Engineering a nanobody against a bacterial cupin

The target is a bacterial cupin type-2 domain-containing protein: MIAASIFDLPELIPDREILEILAQSQAIRLERIISTGQTTPRGQWYDQSEFEWVILLQGFAEISYEDGSQVNLQAGDYLLILPHQKHRVEFTSNNPPCIWLAIHYR

The starting binder is a nanobody (VHH): EVQLVESGGGLVQPGGSLTLSCAASGSIGPMDDVAWYRQAPGKKRELVAGILSDDKIEYMDSVKGRFTISRDNAKNSVYLQMNSLRAEDTAVYYCAAIFVGRRVRLYWGQGTLVTVSS

The two are predicted to dock like this:
Amino acid sequence: MIAASIFDLPELIPDREILEILAQSQAIRLERIISTGQTTPRGQWYDQSEFEWVILLQGFAEISYEDGSQVNLQAGDYLLILPHQKHRVEFTSNNPPCIWLAIHYR
Amino acid sequence: EVQLVESGGGLVQPGGSLTLSCAASGSIGPMDDVAWYRQAPGKKRELVAGILSDDKIEYMDSVKGRFTISRDNAKNSVYLQMNSLRAEDTAVYYCAAIFVGRRVRLYWGQGTLVTVSS
């Protein structure tokens, strides 16, 4: 059994936000997300059918919702994003990079 | 739903050869960047070889000249030809692939064991 650290980044990281599938089943999808300054493209919103429980493990970020509310996140902060709750990433830190753990479920 | 399935691992004598295969399944587009990693007992997973979407190929120093990575886009598959195998090549080998859609996703296979032993 080999343990791994969620803080060990892949050696080859594209200059884009990467969603790494850590585990999945019919019931859940577990992702590590690595952000290095990426934000949701202008005029776009994420709108998904699954619940998303997400925690920021490293870095700083800002999430906004369609209703105009905003949340600033630091390491240890988490959110529950409800199905079809439109949201966008307004800011992610690059130094240090953001490391997120997200759980998608129904 | 996307799965990467490795095959071709096994027991081989030093100096022998193996071909590893990795196939993607699911209703998704072509693989973008592809790579083989390996993890020996008690060691961190390390990059062995990769093919970028612009067809640039990278190898770790210890496998240059012995291993060859290739891909078949029609079959959404990637291969690793391993020649002149050494005991230190013993590891679980993992296929990794990036798929670019609305989001950039990285998937891993479950691994295939390669044992080089006399």
């Amino acid at each position: 059994m080999i343990a791994a650290s969620i803080f060990d980044l892949p050696e080859l990281i594209p200059d884009r936000e990467i969603l790494e599938i850590l585990a999945q089943s019919q019931a859940i999808r577990l992702e590590r997300i690595i952000s290095t300054g990426q934000t949701t493209p202008r005029g776009q919103w994420y709108d998904q059918s699954e619940f998303e429980w997400v925690i920021l493990l490293q870095g700083f970020a800002e999430i906004s919702y369609e209703d105009g509310s905003q949340v600033n996140l630091q390491a240890g902060d988490y959110l529950l994003i409800l199905p079809h709750q439109k949201h966008r990433v307004e800011f992610t830190s690059n130094n240090p990079p953001c490391i997120w753990l997200a759980i998608h479920y129904r | 739903e996307v799965q990467l399935v490795e095959s071709g691992g096994g027991l081989v004598q030093p100096g022998g050869s193996l071909t590893l295969s990795c196939a993607a399944s699911g209703s998704i587009g072509p693989m973008d960047d592809v790579a083989w990693y390996r993890q020996a007992p008690g060691k961190k997973r390390e990059l062995v070889a990769g093919i970028l979407s612009d067809d640039k190929i990278e190898y770790m120093d210890s496998v240059k000249g012995r291993f060859t990575i290739s891909r078949d886009n029609a079959k959404n598959s990637v291969y690793l030809q391993m020649n002149s195998l050494r005991a230190e090549d013993t590891a679980v080998y993992y296929c990794a692939a990036i798929f670019v859609g609305r989001r950039v996703r990285l998937y891993w296979g479950q691994g295939t064991l390669v044992t080089v032993s006399s």

The site centres on a target strand running from Ile18 to Ile21 and the loop before it, which carries Leu12, Pro14, Arg16 and Glu17. The binder's CDR3 lies along this strand, with Val104 and Leu106 hydrogen bonded to it backbone to backbone. From the binder's framework, Leu47 rests on target Leu12 and Trp108 meets target Glu20. Residues are numbered sequentially along each chain, not by an antibody scheme.

All structures and outcomes here come from computational prediction and assessment of the interface, not from measurement. Each mutant carries replacements in the binder and is compared with the template, the best design up to that point.

1. Val100→Glu, in CDR3, ranks far lower than the template. The valine only grazes target Arg16, and although glutamate could in principle pair with that arginine, the mutant cannot be placed reliably on the target. The contacts do not explain so large a loss.

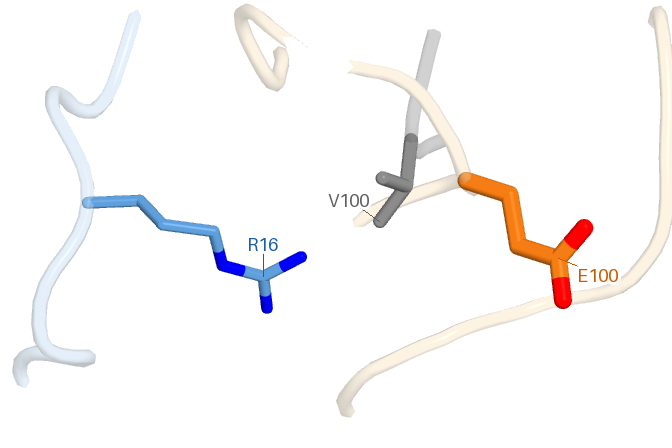
Val100→Glu beside target Arg16, with the old side chain in gray, the new one in orange and the target in blue. In every panel, a dashed line is a polar contact in that particular model; the description keeps to bonds found in a majority of the models.

2. Asp33→Tyr, in CDR1, is predicted to bind worse. The aspartate has no lasting contact, whereas tyrosine lies against target Leu12 and hydrogen bonds to the backbone of target Glu11. However, binder Leu106 and Tyr107 lose contacts with target Glu20 and Ile21, suggesting that in this template the gain at the loop comes at the strand's expense.

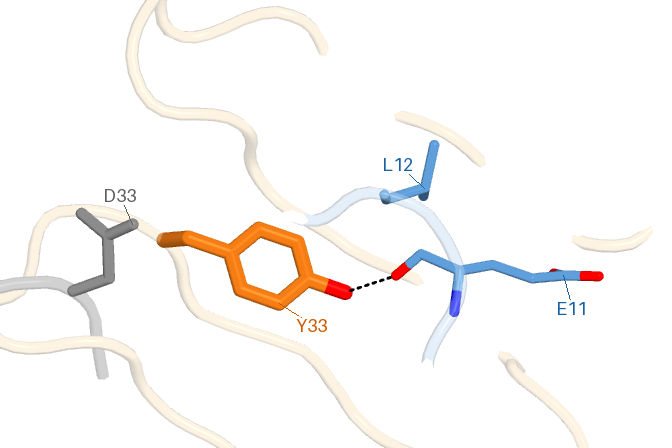
Asp33→Tyr with target Glu11 and Leu12.

3. Ile98→Arg is expected to give a much weaker binder. This CDR3 isoleucine sits against target Pro14, and with arginine no dependable complex emerges. A long, charged side chain is probably a poor match for that nonpolar contact.

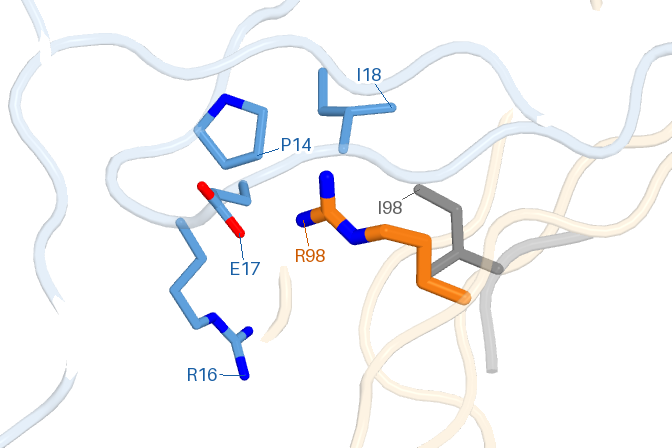
Ile98→Arg near target Pro14, Arg16, Glu17 and Ile18.

4. With Leu106→Ser, predicted binding is far weaker. The leucine leans on target Glu20 while its backbone pairs with target Leu19 and Ile21; the mutant has no convincing placement. Serine could form the same backbone bonds, so the larger side chain probably helps to seat and shield them.

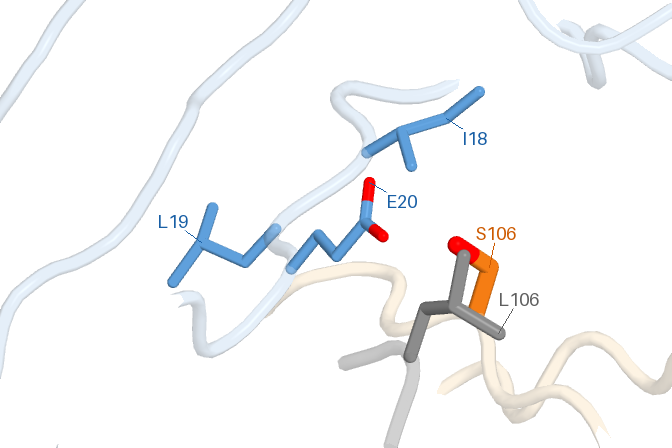
Leu106→Ser alongside target Ile18, Leu19 and Glu20.

5. Arg102→Asp, in CDR3, ranks higher and becomes the template. Neither residue touches the target consistently, so direct contacts do not account for the gain. An acid may ease repulsion in a loop that also carries binder Arg103 and Arg105.

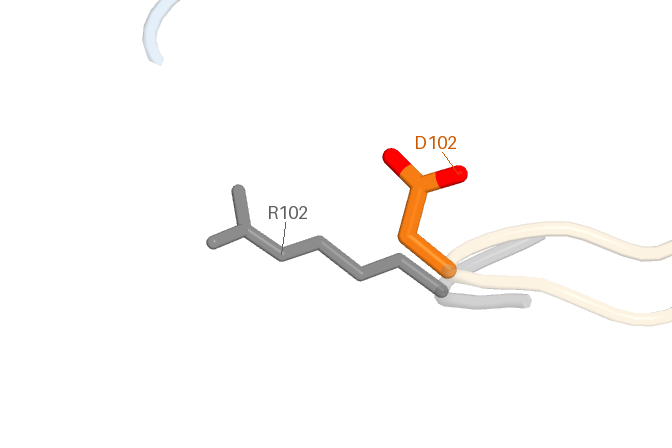
Arg102→Asp, with no target residue near enough to be drawn.

6. The mutant Arg103→Leu/Leu106→Tyr/Tyr107→Val is predicted to bind far worse. In the template, Arg103 forms a salt bridge with target Glu17, Leu106 fits against target Ile18 and Glu20, and Tyr107 covers target Ile21. Changing them together leaves the binding arrangement uncertain, and no single replacement can be blamed.

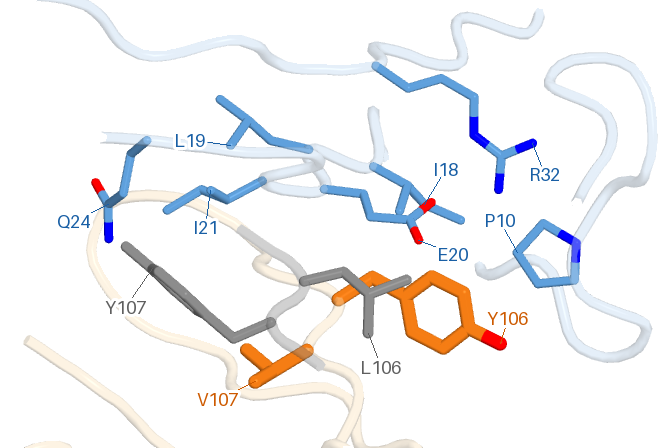
Leu106→Tyr/Tyr107→Val with target Pro10, Ile18 to Ile21, Gln24 and Arg32.

7. Arg103→Ile alone ranks far lower. Besides pairing with target Glu17, the arginine lies across target Leu19 and Tyr46. The mutant yields no trustworthy complex, probably because isoleucine offers nonpolar surface without the charge or reach that these partners favor.

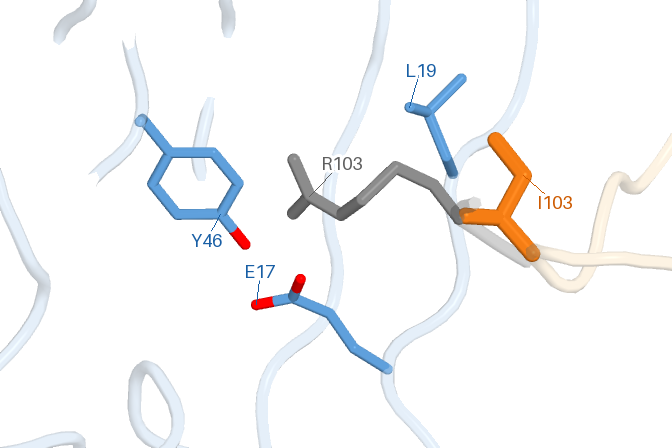
Arg103→Ile among target Glu17, Leu19 and Tyr46.

8. Asp32→Leu/Phe99→Ile/Arg105→Tyr is predicted to bind more tightly and is carried forward. Binder position 32 gives up a salt bridge with target Arg16, while position 99 remains out of regular contact. Tyr105 stays on target Leu19, shedding both a salt bridge with target Glu31 and a like-charge approach to target Arg29. Elsewhere, binder Tyr37, Ile98 and Leu106 gain contacts with target Glu11, Ile18 and Pro10, respectively, as contacts with target Ile2 and Gln24 lapse. Reduced repulsion may help, but the replacements are not tested separately.

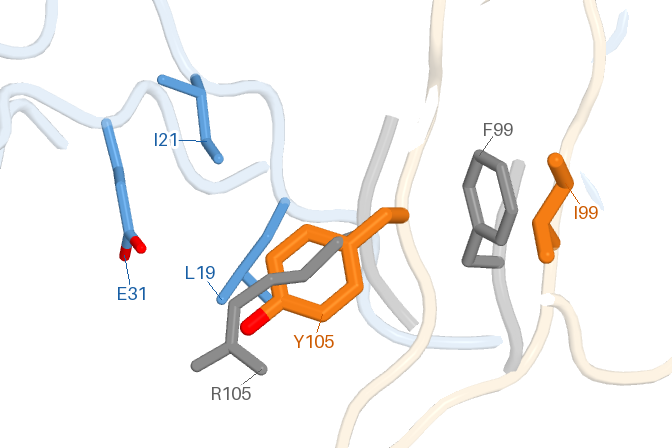
Phe99→Ile/Arg105→Tyr with target Leu19, Ile21 and Glu31.

9. Val100→Glu, made on the current template, is expected to be a stronger binder and is kept. The valine has no persistent partner, whereas glutamate forms a salt bridge with target Arg16; binder Tyr105 also gains a hydrogen bond to target Glu31. The same replacement ranks far lower in mutant 1, where binder Asp32 may compete for that arginine and repel the incoming acid. Other intervening changes could also matter, but the effect clearly depends on the surrounding sequence.

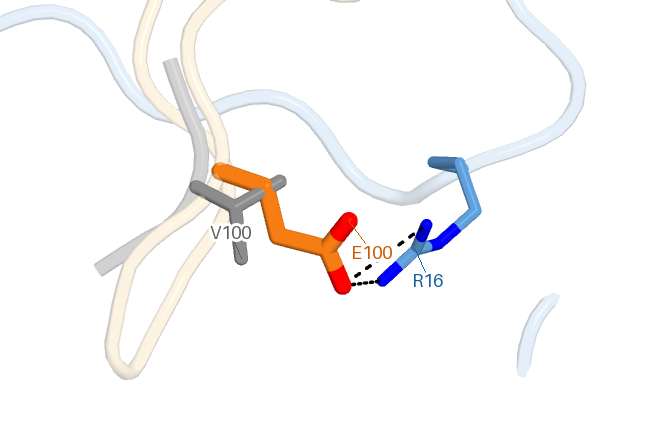
Val100→Glu next to target Arg16.

10. Glu58→Lys, in CDR2, leaves the ranking essentially unchanged, and the template stands. Either side chain merely brushes target Leu12. With no close charged partner on the target, the sign of the charge seems to matter little.

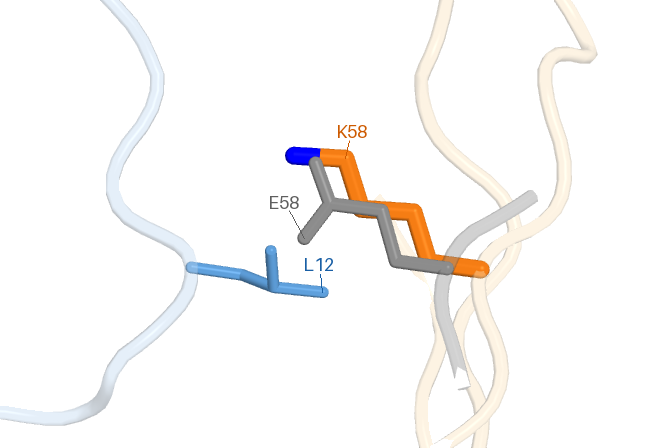
Glu58→Lys near target Leu12.

11. Glu100→Gln/Val104→Ala/Leu106→Val is predicted to bind much more weakly. Glutamine forfeits the salt bridge with target Arg16, and Val106 no longer reaches target Pro10, although backbone pairing with target Leu19 survives. The binder shifts, and its Tyr37 and Leu47 lose contacts around target Glu11 and Leu12. Smaller side chains along the strand may support the interface poorly, though the lost charge could contribute.

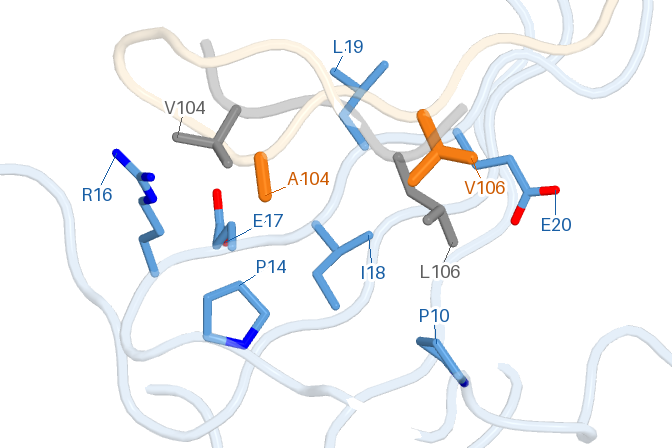
Val104→Ala/Leu106→Val with target Pro10, Pro14 and Arg16 to Glu20.

12. Leu52→Ile, in CDR2, is predicted to bind about as well as the template and is not adopted. Both isomers rest against target Leu12, so this nonpolar contact appears tolerant of a change in branching.

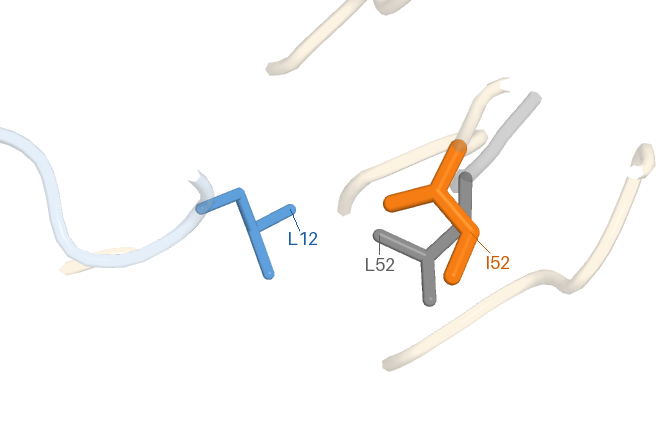
Leu52→Ile beside target Leu12.

13. Tyr105→Asn ranks far lower. The tyrosine spans target Leu19 and Ile21 and hydrogen bonds to target Glu31, whereas asparagine turns to the target backbone at Glu17 and Leu19. The binder moves, bringing its Asp33 and Ser53 to target Arg16 but breaking the salt bridges of its Glu100 and Arg103. New polar contacts apparently cannot make up for uncovering the hydrophobic patch and disturbing these pairs.

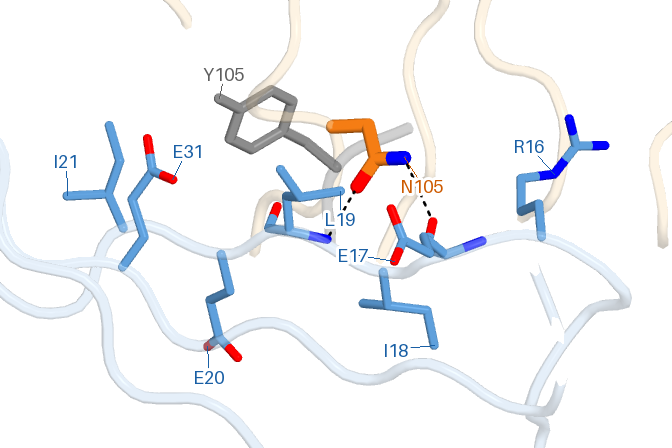
Tyr105→Asn with target Arg16 to Ile21 and Glu31.

14. Leu32→Gln makes little difference to predicted binding, so leucine stays. The leucine only skims target Arg16 and glutamine finds no stable partner, as might be expected at the rim of an interface. Elsewhere, binder Arg45 gains a salt bridge with target Asp8, while binder Leu52 leaves target Leu12.

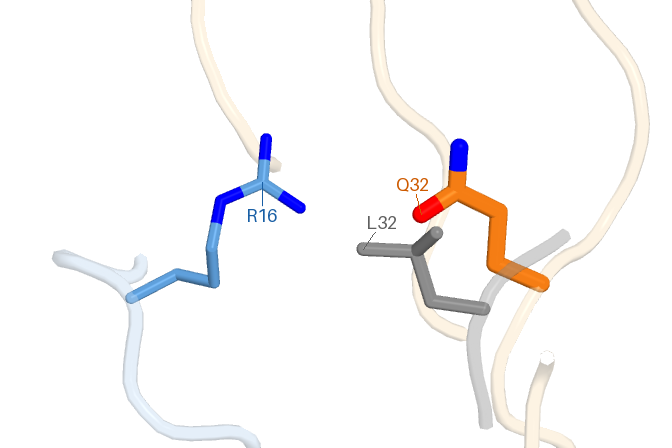
Leu32→Gln near target Arg16.

15. Asp33→Met/Glu100→Gln/Val104→Leu ranks about level with the template and is not retained. Methionine settles on target Leu12, Ile13 and Pro14, a stretch the aspartate hardly reaches, and Leu104 adds contact with target Arg16. Glutamine reduces the salt bridge with that arginine to a hydrogen bond, and binder Tyr105 loses its bond to target Glu31. Added packing may offset the polar losses.

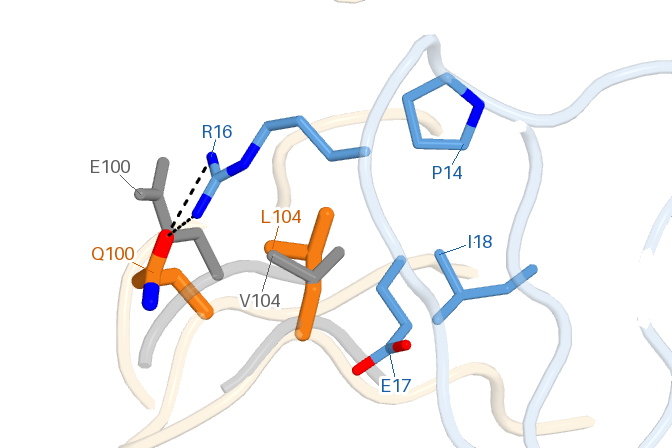
Glu100→Gln/Val104→Leu with target Pro14 and Arg16 to Ile18.

16. Leu52→Val/Val104→Phe/Tyr105→Met is expected to be a weaker binder. Val52 still meets target Leu12, and Met105 covers target Leu19 and Ile21 but lacks the hydrogen bond to target Glu31. Binder position 104 switches its packing from target Ile18 to Arg16, which loses its salt bridge with binder Glu100. The phenyl ring may crowd that pair, although its effect is not isolated.

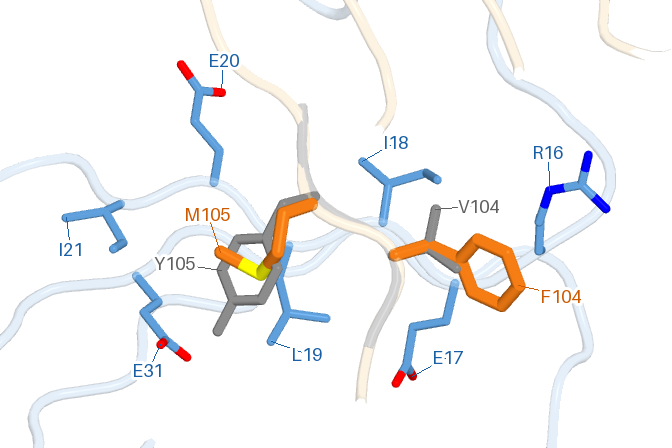
Val104→Phe/Tyr105→Met with target Arg16 to Ile21 and Glu31.

17. For Leu52→Tyr/Ile98→Tyr/Val104→Asn, predicted binding is far worse. In the template, these side chains make nonpolar contacts with target Leu12, Pro14 and Ile18; the mutant has no well-defined position on the target. Extra bulk or polarity on this surface is a plausible cause, but any of the replacements could be responsible.

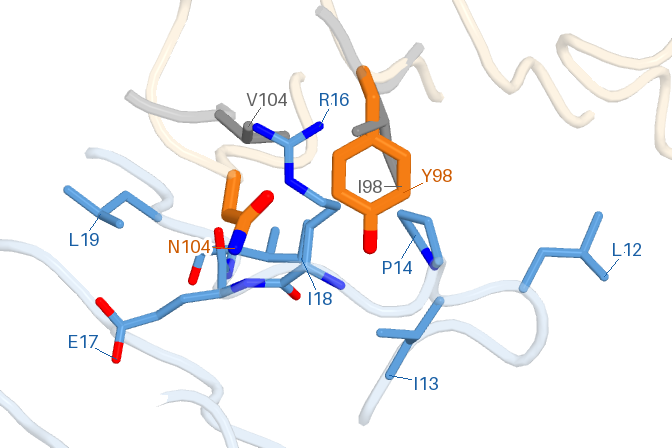
Ile98→Tyr/Val104→Asn laid onto the template's pose, with target Leu12 to Pro14 and Arg16 to Leu19.

18. Asp33→Tyr/Val34→Ala/Leu52→Phe/Glu58→Lys is predicted to bind better and becomes the template. Tyr33 and Phe52 both lie against target Glu11 and Leu12, extending the contact that Leu52 makes with the latter. Ala34 has no regular partner, and Lys58 remains marginal. The binder resettles: its Ile98 moves from target Pro14 to Pro10 and Leu12, its Gly101 backbone bonds to target Arg16, and its Tyr37 loses its bonds to the target loop. Since Tyr33 alone ranks lower in mutant 2, the rings may cooperate, but the template also differs and the credit cannot be assigned.

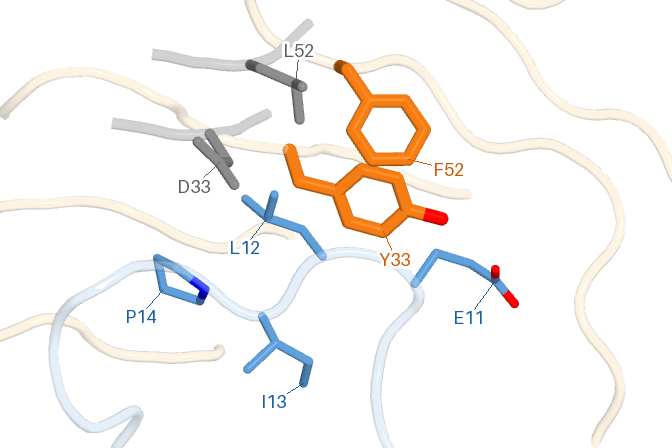
Asp33→Tyr/Leu52→Phe with target Glu11, Leu12, Ile13 and Pro14.

Mutant 18 is the best design overall, ranking far higher than the start, with a confidently predicted interface. It carries Asp32→Leu/Asp33→Tyr/Val34→Ala/Leu52→Phe/Glu58→Lys/Phe99→Ile/Val100→Glu/Arg102→Asp/Arg105→Tyr.

Its sequence is: EVQLVESGGGLVQPGGSLTLSCAASGSIGPMLYAAWYRQAPGKKRELVAGIFSDDKIKYMDSVKGRFTISRDNAKNSVYLQMNSLRAEDTAVYYCAAIIEGDRVYLYWGQGTLVTVSS

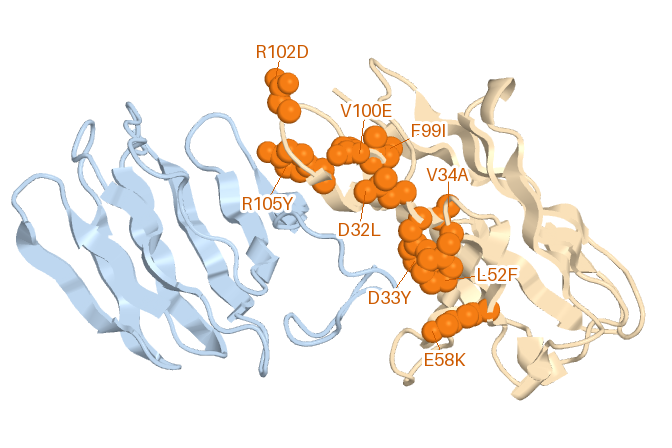
The final complex, with the target in pale blue, the binder in pale orange and side chains that differ from the start as orange spheres.

Against this target, the predictions favor a CDR3 that pairs with the target backbone at Leu19 and supports that pairing with nonpolar side chains. In the binder, this means valine or perhaps leucine at 104, leucine at 106, and tyrosine at 105 to cover target Leu19 and Ile21. Binder Ile98 supplies an aliphatic contact with the adjoining target loop, while the unaltered framework residues Leu47 and Trp108 meet target Glu11 and Glu20.

The favored charges complement those on the target: binder Arg103 faces target Glu17, and binder Glu100 faces target Arg16, although the glutamate helps only after other changes that include removal of binder Asp32. Aspartate is preferred to arginine at binder position 102. Aromatic rings at binder positions 33 and 52 suit target Glu11 and Leu12 within the final combination, whereas positions 32 and 58 tolerate the single replacements tried.

The predictions argue against arginine at binder position 98, nonpolar substitutes for Arg103, and small polar residues at 105 or 106. They also disfavor combinations that shrink 104 and 106 together or put phenylalanine or asparagine at 104, though the individual effects are unresolved. A new contact is best judged together with whatever it displaces elsewhere in the interface.